# Nanobody design review: an Oscillospiraceae helix-turn-helix protein

The target is a helix-turn-helix protein from Oscillospiraceae, possibly a single domain of it.

Target sequence: MRAYLVELRKKHDLSQQDVADYVGISRQYYNAIENGIRQKKMDVTLITKFADLFKTSLQRICDAESEWQDENQ

Starting nanobody, numbered sequentially along the chain: QVQLQESGGGLVQPGGSLRLSCAASGSPVRISLMGWYRQPPGKQREWVATIFRNGYINYADSVKGRFAISRDNAKNTVYLQMNDLKPEDTAVYYCNASRNGVHSWGQGTQVTVSS

Predicted starting complex, target first:
Amino acid sequence: MRAYLVELRKKHDLSQQDVADYVGISRQYYNAIENGIRQKKMDVTLITKFADLFKTSLQRICDAESEWQDENQ
Amino acid sequence: QVQLQESGGGLVQPGGSLRLSCAASGSPVRISLMGWYRQPPGKQREWVATIFRNGYINYADSVKGRFAISRDNAKNTVYLQMNDLKPEDTAVYYCNASRNGVHSWGQGTQVTVSS
């Protein structure tokens, strides 16, 4: 599970459908990303959209993703 | 399928204001997000603002503090209040709505800011 994505999404009171619609993917695909099933090597385009959506830096998203990969790969 | 009808565009002097409206119809299913994009003359379409059903809002840096997006969920309508308009705000403004990952676009409304 990518806990950092769940925490960022919940901090802004967004549903998985809300995030999926913003980034242009299905809710099911976004759910798989949150659960660590899809995007095991996260696309730069998605990282950029998450940073824009959650109003945080690219560096913060990249750092969180790198930590997740170190712990789950 | 969601159908979008924009209104409120026109010619305005620099420093002036306009209010754009966009009504969504054609489906009883709730729309997740609504927003505005614009295409300046000779340039690519660029994002302006997004508003989510819960009221969460995100703006492009170029319009922060001058534009205000709002929505009426009962009417499935999004608004864009544009204040302190500048010549660089001249563009065709497009309404966008999303439901279940499917984006719909309006036909566009022209906004011209000129002396």

All structures and binding effects here are computed predictions, untested by experiment.

## 1. N54I+N100G

N54I+N100G placed the design far below the baseline, the starting nanobody, in predicted binding. No reliable complex emerged. In CDR2, N54 had hydrogen-bonded to the backbone of target D13, which isoleucine's side chain cannot do. In CDR3, N100 had only grazed target Q17 and D21. The lost hydrogen bond was the likelier cause, although the mutations were not separated.

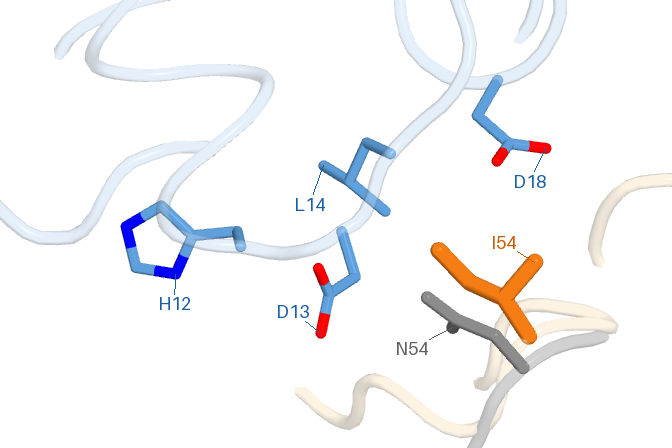
N54I laid onto the baseline pose near target H12, D13, L14 and D18, with the old side chain gray, the new one orange and target residues blue. Only one of the repeated predictions is pictured each time, with dashes for its possible hydrogen bonds; the text counts only contacts that most of the models share.

## 2. L33D+Y56L

Here L33D+Y56L sharply lowered predicted binding and left the pose uncertain. L33 in CDR1 had rested against target D21, so aspartate risked charge repulsion. Y56 in CDR2 had packed against target H12, L14 and K55 and hydrogen-bonded to H12 and the L53 backbone. Leucine lacks both its ring and its hydroxyl. Either mutation could have been responsible.

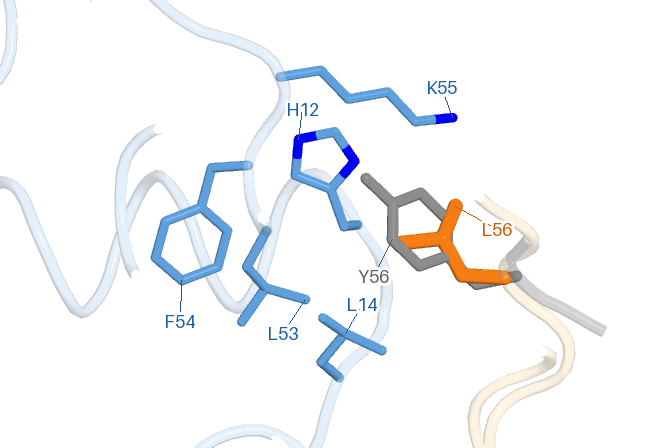
Y56L laid onto the baseline pose near target H12, L14, L53 and K55.

## 3. S98G

The S98G variant was predicted to bind less tightly than the baseline. S98 in CDR3 had both hydrogen-bonded to and packed against target D21, a helix residue. Glycine removed the side chain entirely, and no dependable pose remained. Lost packing, the lost bond or a more flexible loop could each have contributed.

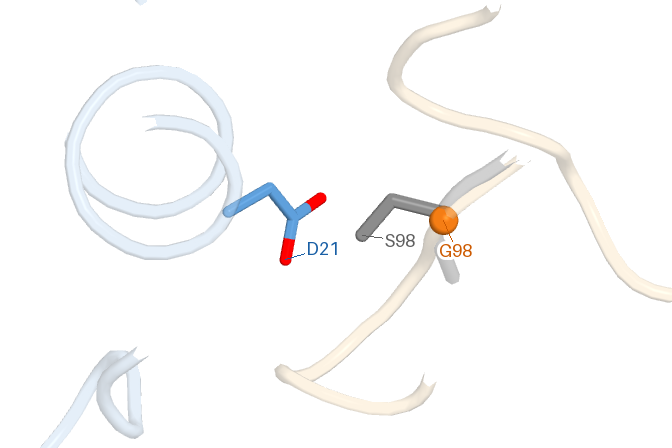
S98G beside target D21.

## 4. N54K

With N54K in place, the target was engaged far worse in the prediction, with no settled binding mode. This design isolated position 54. Lysine might seem suited to a site near target D13, but the binder's asparagine had bonded to that residue's backbone. A short amide probably fitted this loop in a way that a long, charged side chain could not.

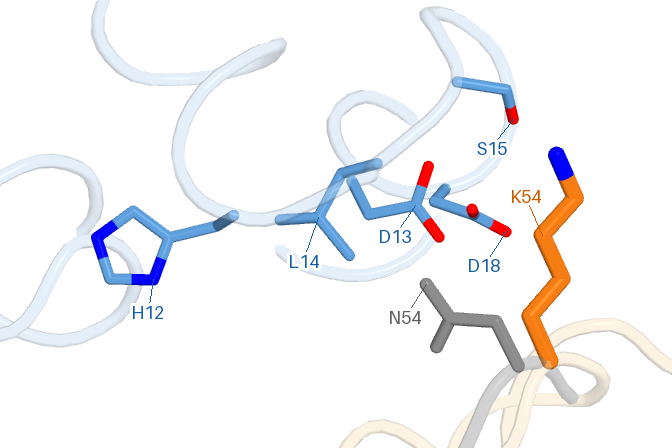
N54K near target H12, D13, L14 and D18.

## 5. Y56S

With Y56S, the binder appeared to bind less tightly in the model, and its position became uncertain. Serine kept a hydroxyl but lost the ring that had lain against target H12, L14 and K55. It was probably also too short to reproduce tyrosine's hydrogen bonds to target H12 and the L53 backbone.

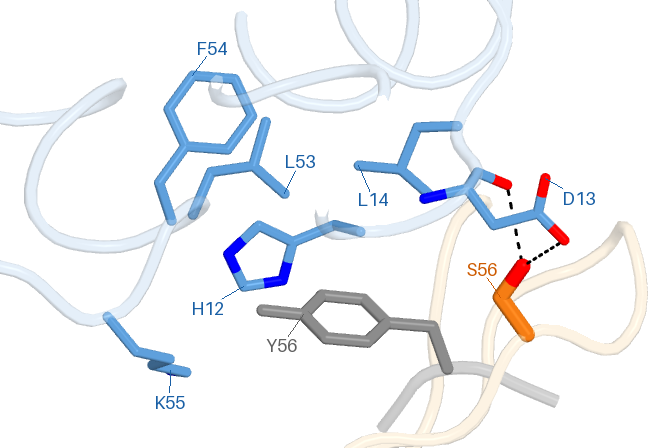
Y56S near target H12, L14, L53 and K55.

## 6. N58V

With N58V, predicted binding improved greatly. N58 in CDR2 had hydrogen-bonded to the backbone of target D52. Valine gave up that bond and packed against target L53, and the binder's Y56 also gained packing on L53. Covering this helix leucine with nonpolar surface seemed to be worth more than the polar contact. N58V was carried into the baseline.

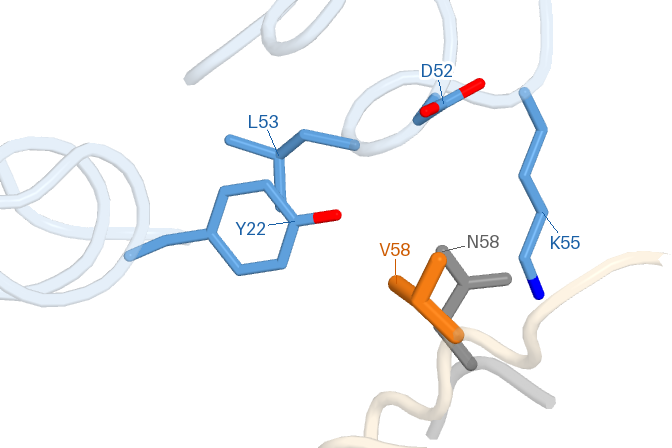
N58V near target Y22, D52, L53 and K55.

## 7. Y56W+G101Y

Y56W+G101Y fell far below the new baseline in predicted binding and gave no trustworthy pose. Tryptophan put a larger ring where Y56 had fitted against target H12, L14, L53 and K55, and removed the hydroxyl. G101 in CDR3 had bonded to target D21 through its backbone, a close approach that tyrosine might obstruct. Crowding was plausible at either site.

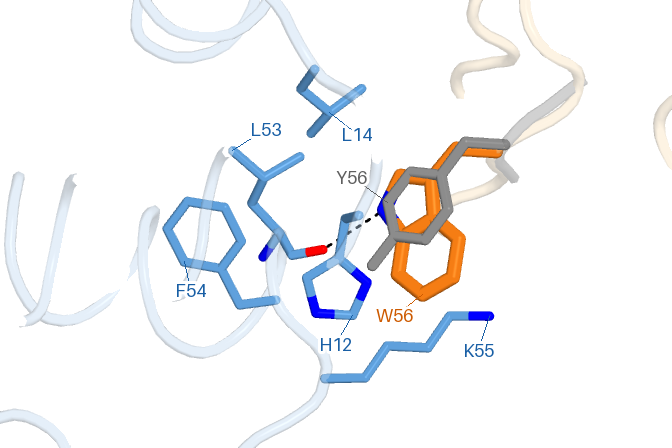
Y56W near target H12, L14, L53 and K55.

## 8. N100Q

Here N100Q kept predicted binding about steady. The longer amide brushed target Q17 and D21 just as lightly as asparagine had, suggesting that this CDR3 position lay at the margin of the interface. The baseline kept N100.

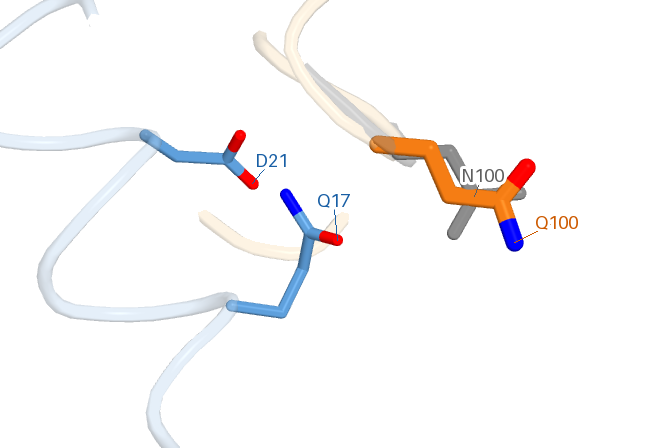
N100Q near target Q17 and D21.

## 9. N54G+Y56F

The N54G+Y56F variant was predicted to bind much less tightly, and could not be placed with confidence. Glycine removed the amide that had reached the target D13 backbone. Phenylalanine kept the ring at binder position 56 but had no hydroxyl for bonding to target H12 or the L53 backbone. Since position 54 was already sensitive alone, this did not establish that the hydroxyl was required.

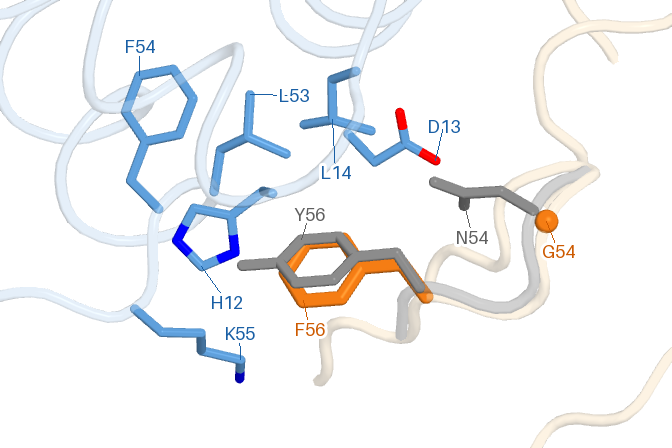
Y56F and N54G near target H12, D13, L14, L53 and K55.

## 10. S32T+R99Q

With S32T+R99Q in place, the target was predicted to be engaged better than by the baseline. S32 in CDR1 had hydrogen-bonded to target D18 and D21, while threonine kept only the D21 bond. Position 99 in CDR3 made no lasting contact as arginine or glutamine. These contacts did not explain the gain, and neither mutation could be credited alone. Both were carried forward.

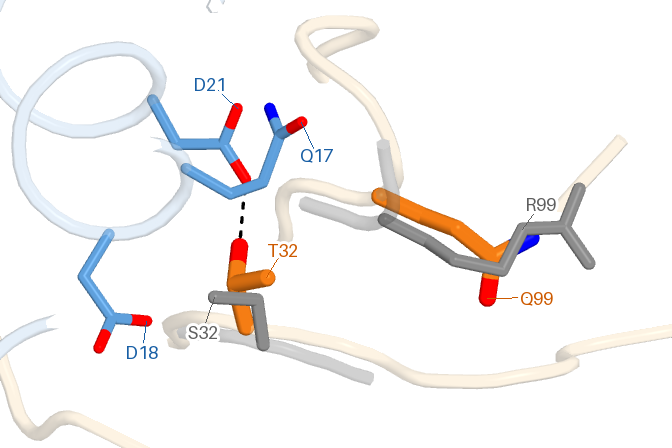
S32T and R99Q, with target Q17, D18 and D21.

## 11. F52I+I57E

With F52I+I57E, the binder appeared to bind far less tightly in the model and had no reliable pose. F52 in CDR2 had packed against target L14, D18, Y22 and L53, a spread that the smaller isoleucine would struggle to cover. I57 had bonded to target K55 through its backbone, which glutamate could in principle still do. The lost ring was the stronger suspect, though unproven.

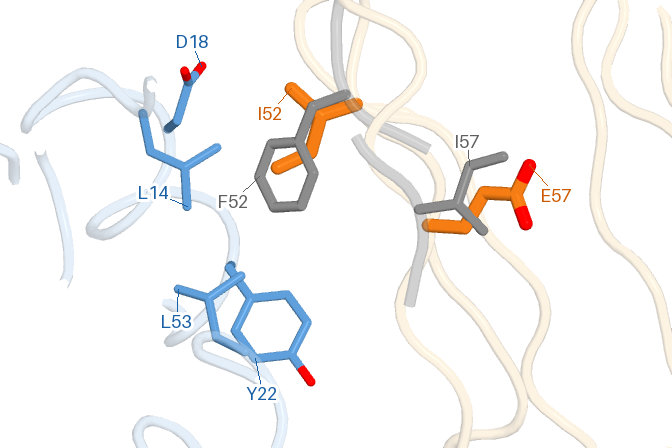
F52I and I57E, with target L14, D18, Y22 and L53.

## 12. F52R

With F52R, predicted binding weakened greatly and the pose became uncertain. This design isolated position 52. Arginine could in principle have paired with target D18, but the rest of the phenylalanine's contacts were with the largely nonpolar L14, Y22 and L53. Burying a charge there in place of a flat ring was probably costly.

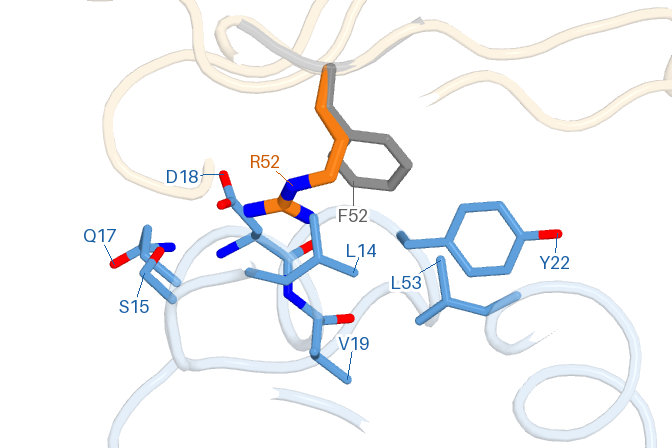
F52R laid onto the baseline pose near target L14, D18, Y22 and L53.

## 13. T50S+F52M

T50S+F52M landed far below the baseline in predicted binding, without a convincing complex. T50 in CDR2 had packed on target Y22, and serine removed its methyl group. Methionine kept position 52 hydrophobic but replaced a rigid ring with a flexible chain. Both changes may have loosened the packing around Y22, so their shares were unclear.

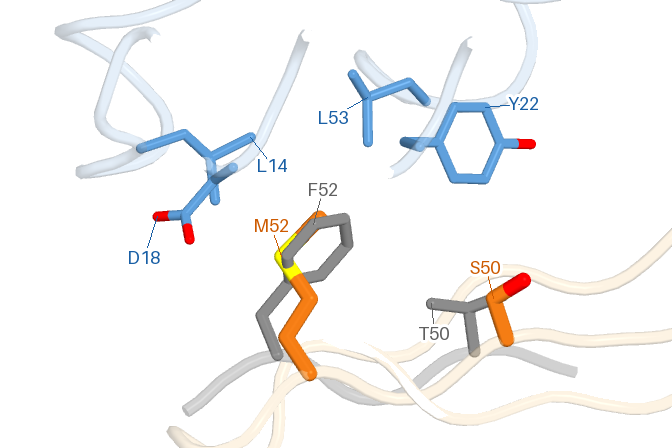
F52M and T50S near target L14, D18, Y22 and L53.

## 14. R30G+S98A

Here R30G+S98A raised predicted binding. Position 30 in CDR1 had no persistent target contact before or after. A98 lost serine's hydrogen bond to target D21 but still packed against it. Set beside S98G, this suggested that a small side chain mattered more than the hydroxyl. The gain could not be assigned to either mutation, and both entered the baseline.

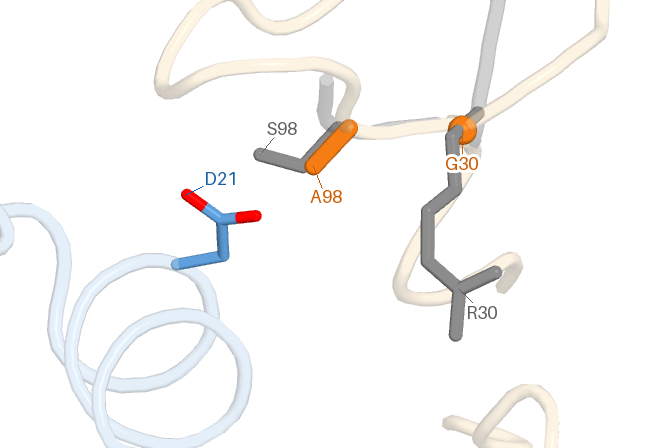
S98A and R30G, with target D21.

## 15. I57L

The I57L variant was predicted to bind about as tightly as the baseline. Leucine preserved the hydrogen bond from the binder's backbone to target K55. Because that contact used the main chain, exchanging similar side chains probably mattered little. The baseline kept I57.

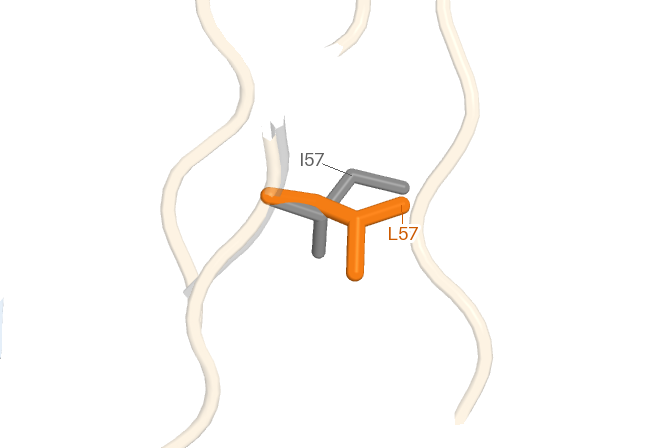
I57L, with no target residue close enough to be drawn.

## 16. T32H+Y56D

With T32H+Y56D in place, modelled engagement of the target was far worse, and no firm pose emerged. In this baseline, T32 packed on target Q17 and bonded to D21, where histidine may have been too bulky. Y56 packed on target H12, L14, L53 and K55 and bonded to the L53 backbone. Aspartate replaced its ring with a charge beside those leucines. The two effects could not be separated.

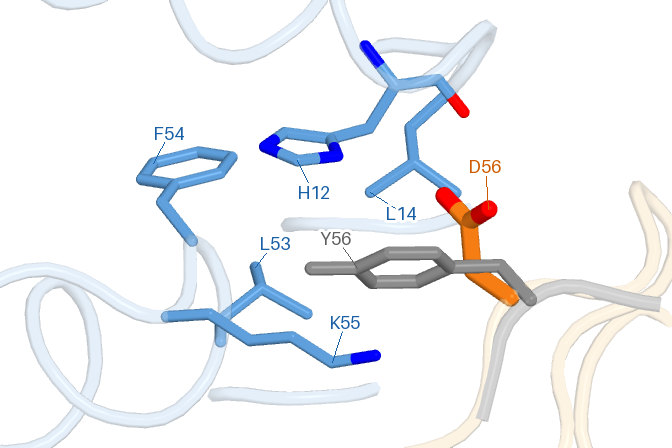
Y56D laid onto the baseline pose near target H12, L14, L53 and K55.

## 17. T32A

With T32A, the binder appeared to bind less tightly in the model. Alanine lost threonine's hydrogen bond to target D21 and its packing on Q17, leaving only glancing contact with D18 and D21. A small, hydroxyl-bearing side chain seemed to suit this polar helix face better. The baseline kept T32.

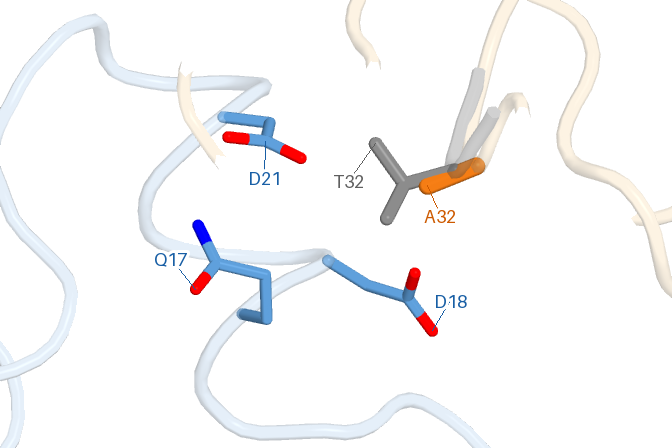
T32A near target Q17, D18 and D21.

## 18. L33K+A98Y

With L33K+A98Y, predicted binding weakened sharply, leaving no credible pose. L33 had packed against target D21 and Y22, and A98 against D21. Lysine offered a complementary charge but gave up leucine's branched, nonpolar shape, while tyrosine may have overfilled the space beside D21. Neither mutation was tested alone.

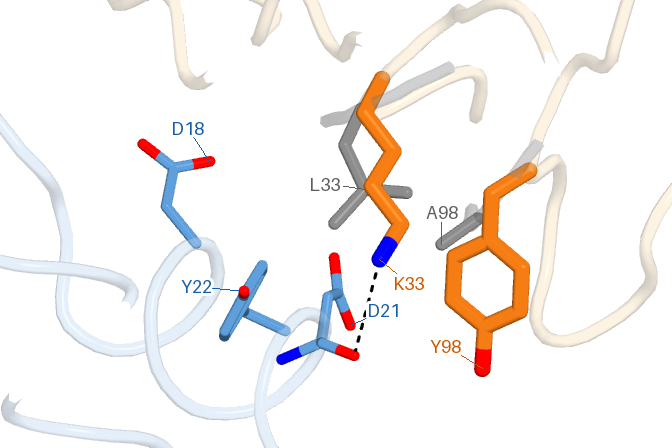
L33K and A98Y near target D18, D21 and Y22.

## The best design and what the target wants

The best was design 14, which carried R30G+S32T+N58V+S98A+R99Q. It had a confidently modelled interface and was predicted to bind far better than the starting nanobody.

Final sequence: QVQLQESGGGLVQPGGSLRLSCAASGSPVGITLMGWYRQPPGKQREWVATIFRNGYIVYADSVKGRFAISRDNAKNTVYLQMNDLKPEDTAVYYCNAAQNGVHSWGQGTQVTVSS

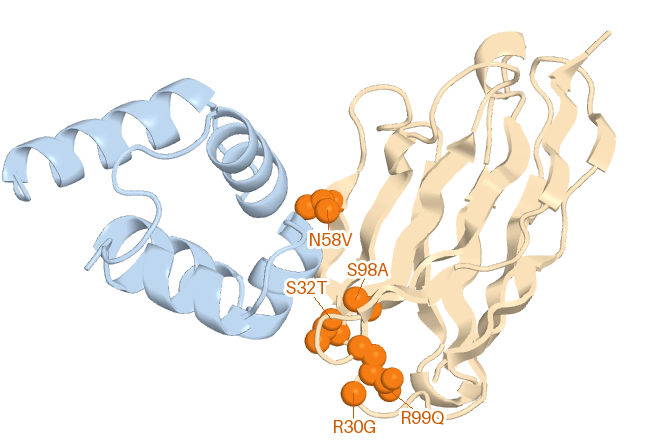
The final complex, with the target pale blue, the binder pale orange and side chains that differ from the start as orange spheres.

The predictions favored nonpolar packing over target L14, Y22 and L53, mainly from CDR2. They preferred phenylalanine at binder position 52, tyrosine at 56 and valine at 58, the last being the only isolated gain. Binder L33, T50 and framework W47 added packing on target Y22. Alongside this patch, the short amide of binder N54 bonded to the backbone of target H12 and D13, and binder position 57 held target K55 through its main chain, with either isoleucine or leucine.

Around target D21, the predictions favored compact residues: threonine at binder position 32 for its hydrogen bond, and a small side chain such as alanine at 98. Binder G101 and H103 supplied further hydrogen bonds to D21. Binder positions 30, 99 and 100 made little or no contact and tolerated some change.

The predictions argued against replacing F52, N54 or Y56, or trimming position 32 to alanine or 98 to glycine. Designs with bulky residues near D21 also fared poorly, although always with a second mutation present. Despite the target's aspartates, every design that added a positive charge at the interface lost predicted binding, so close fit appeared a better guide than charge matching.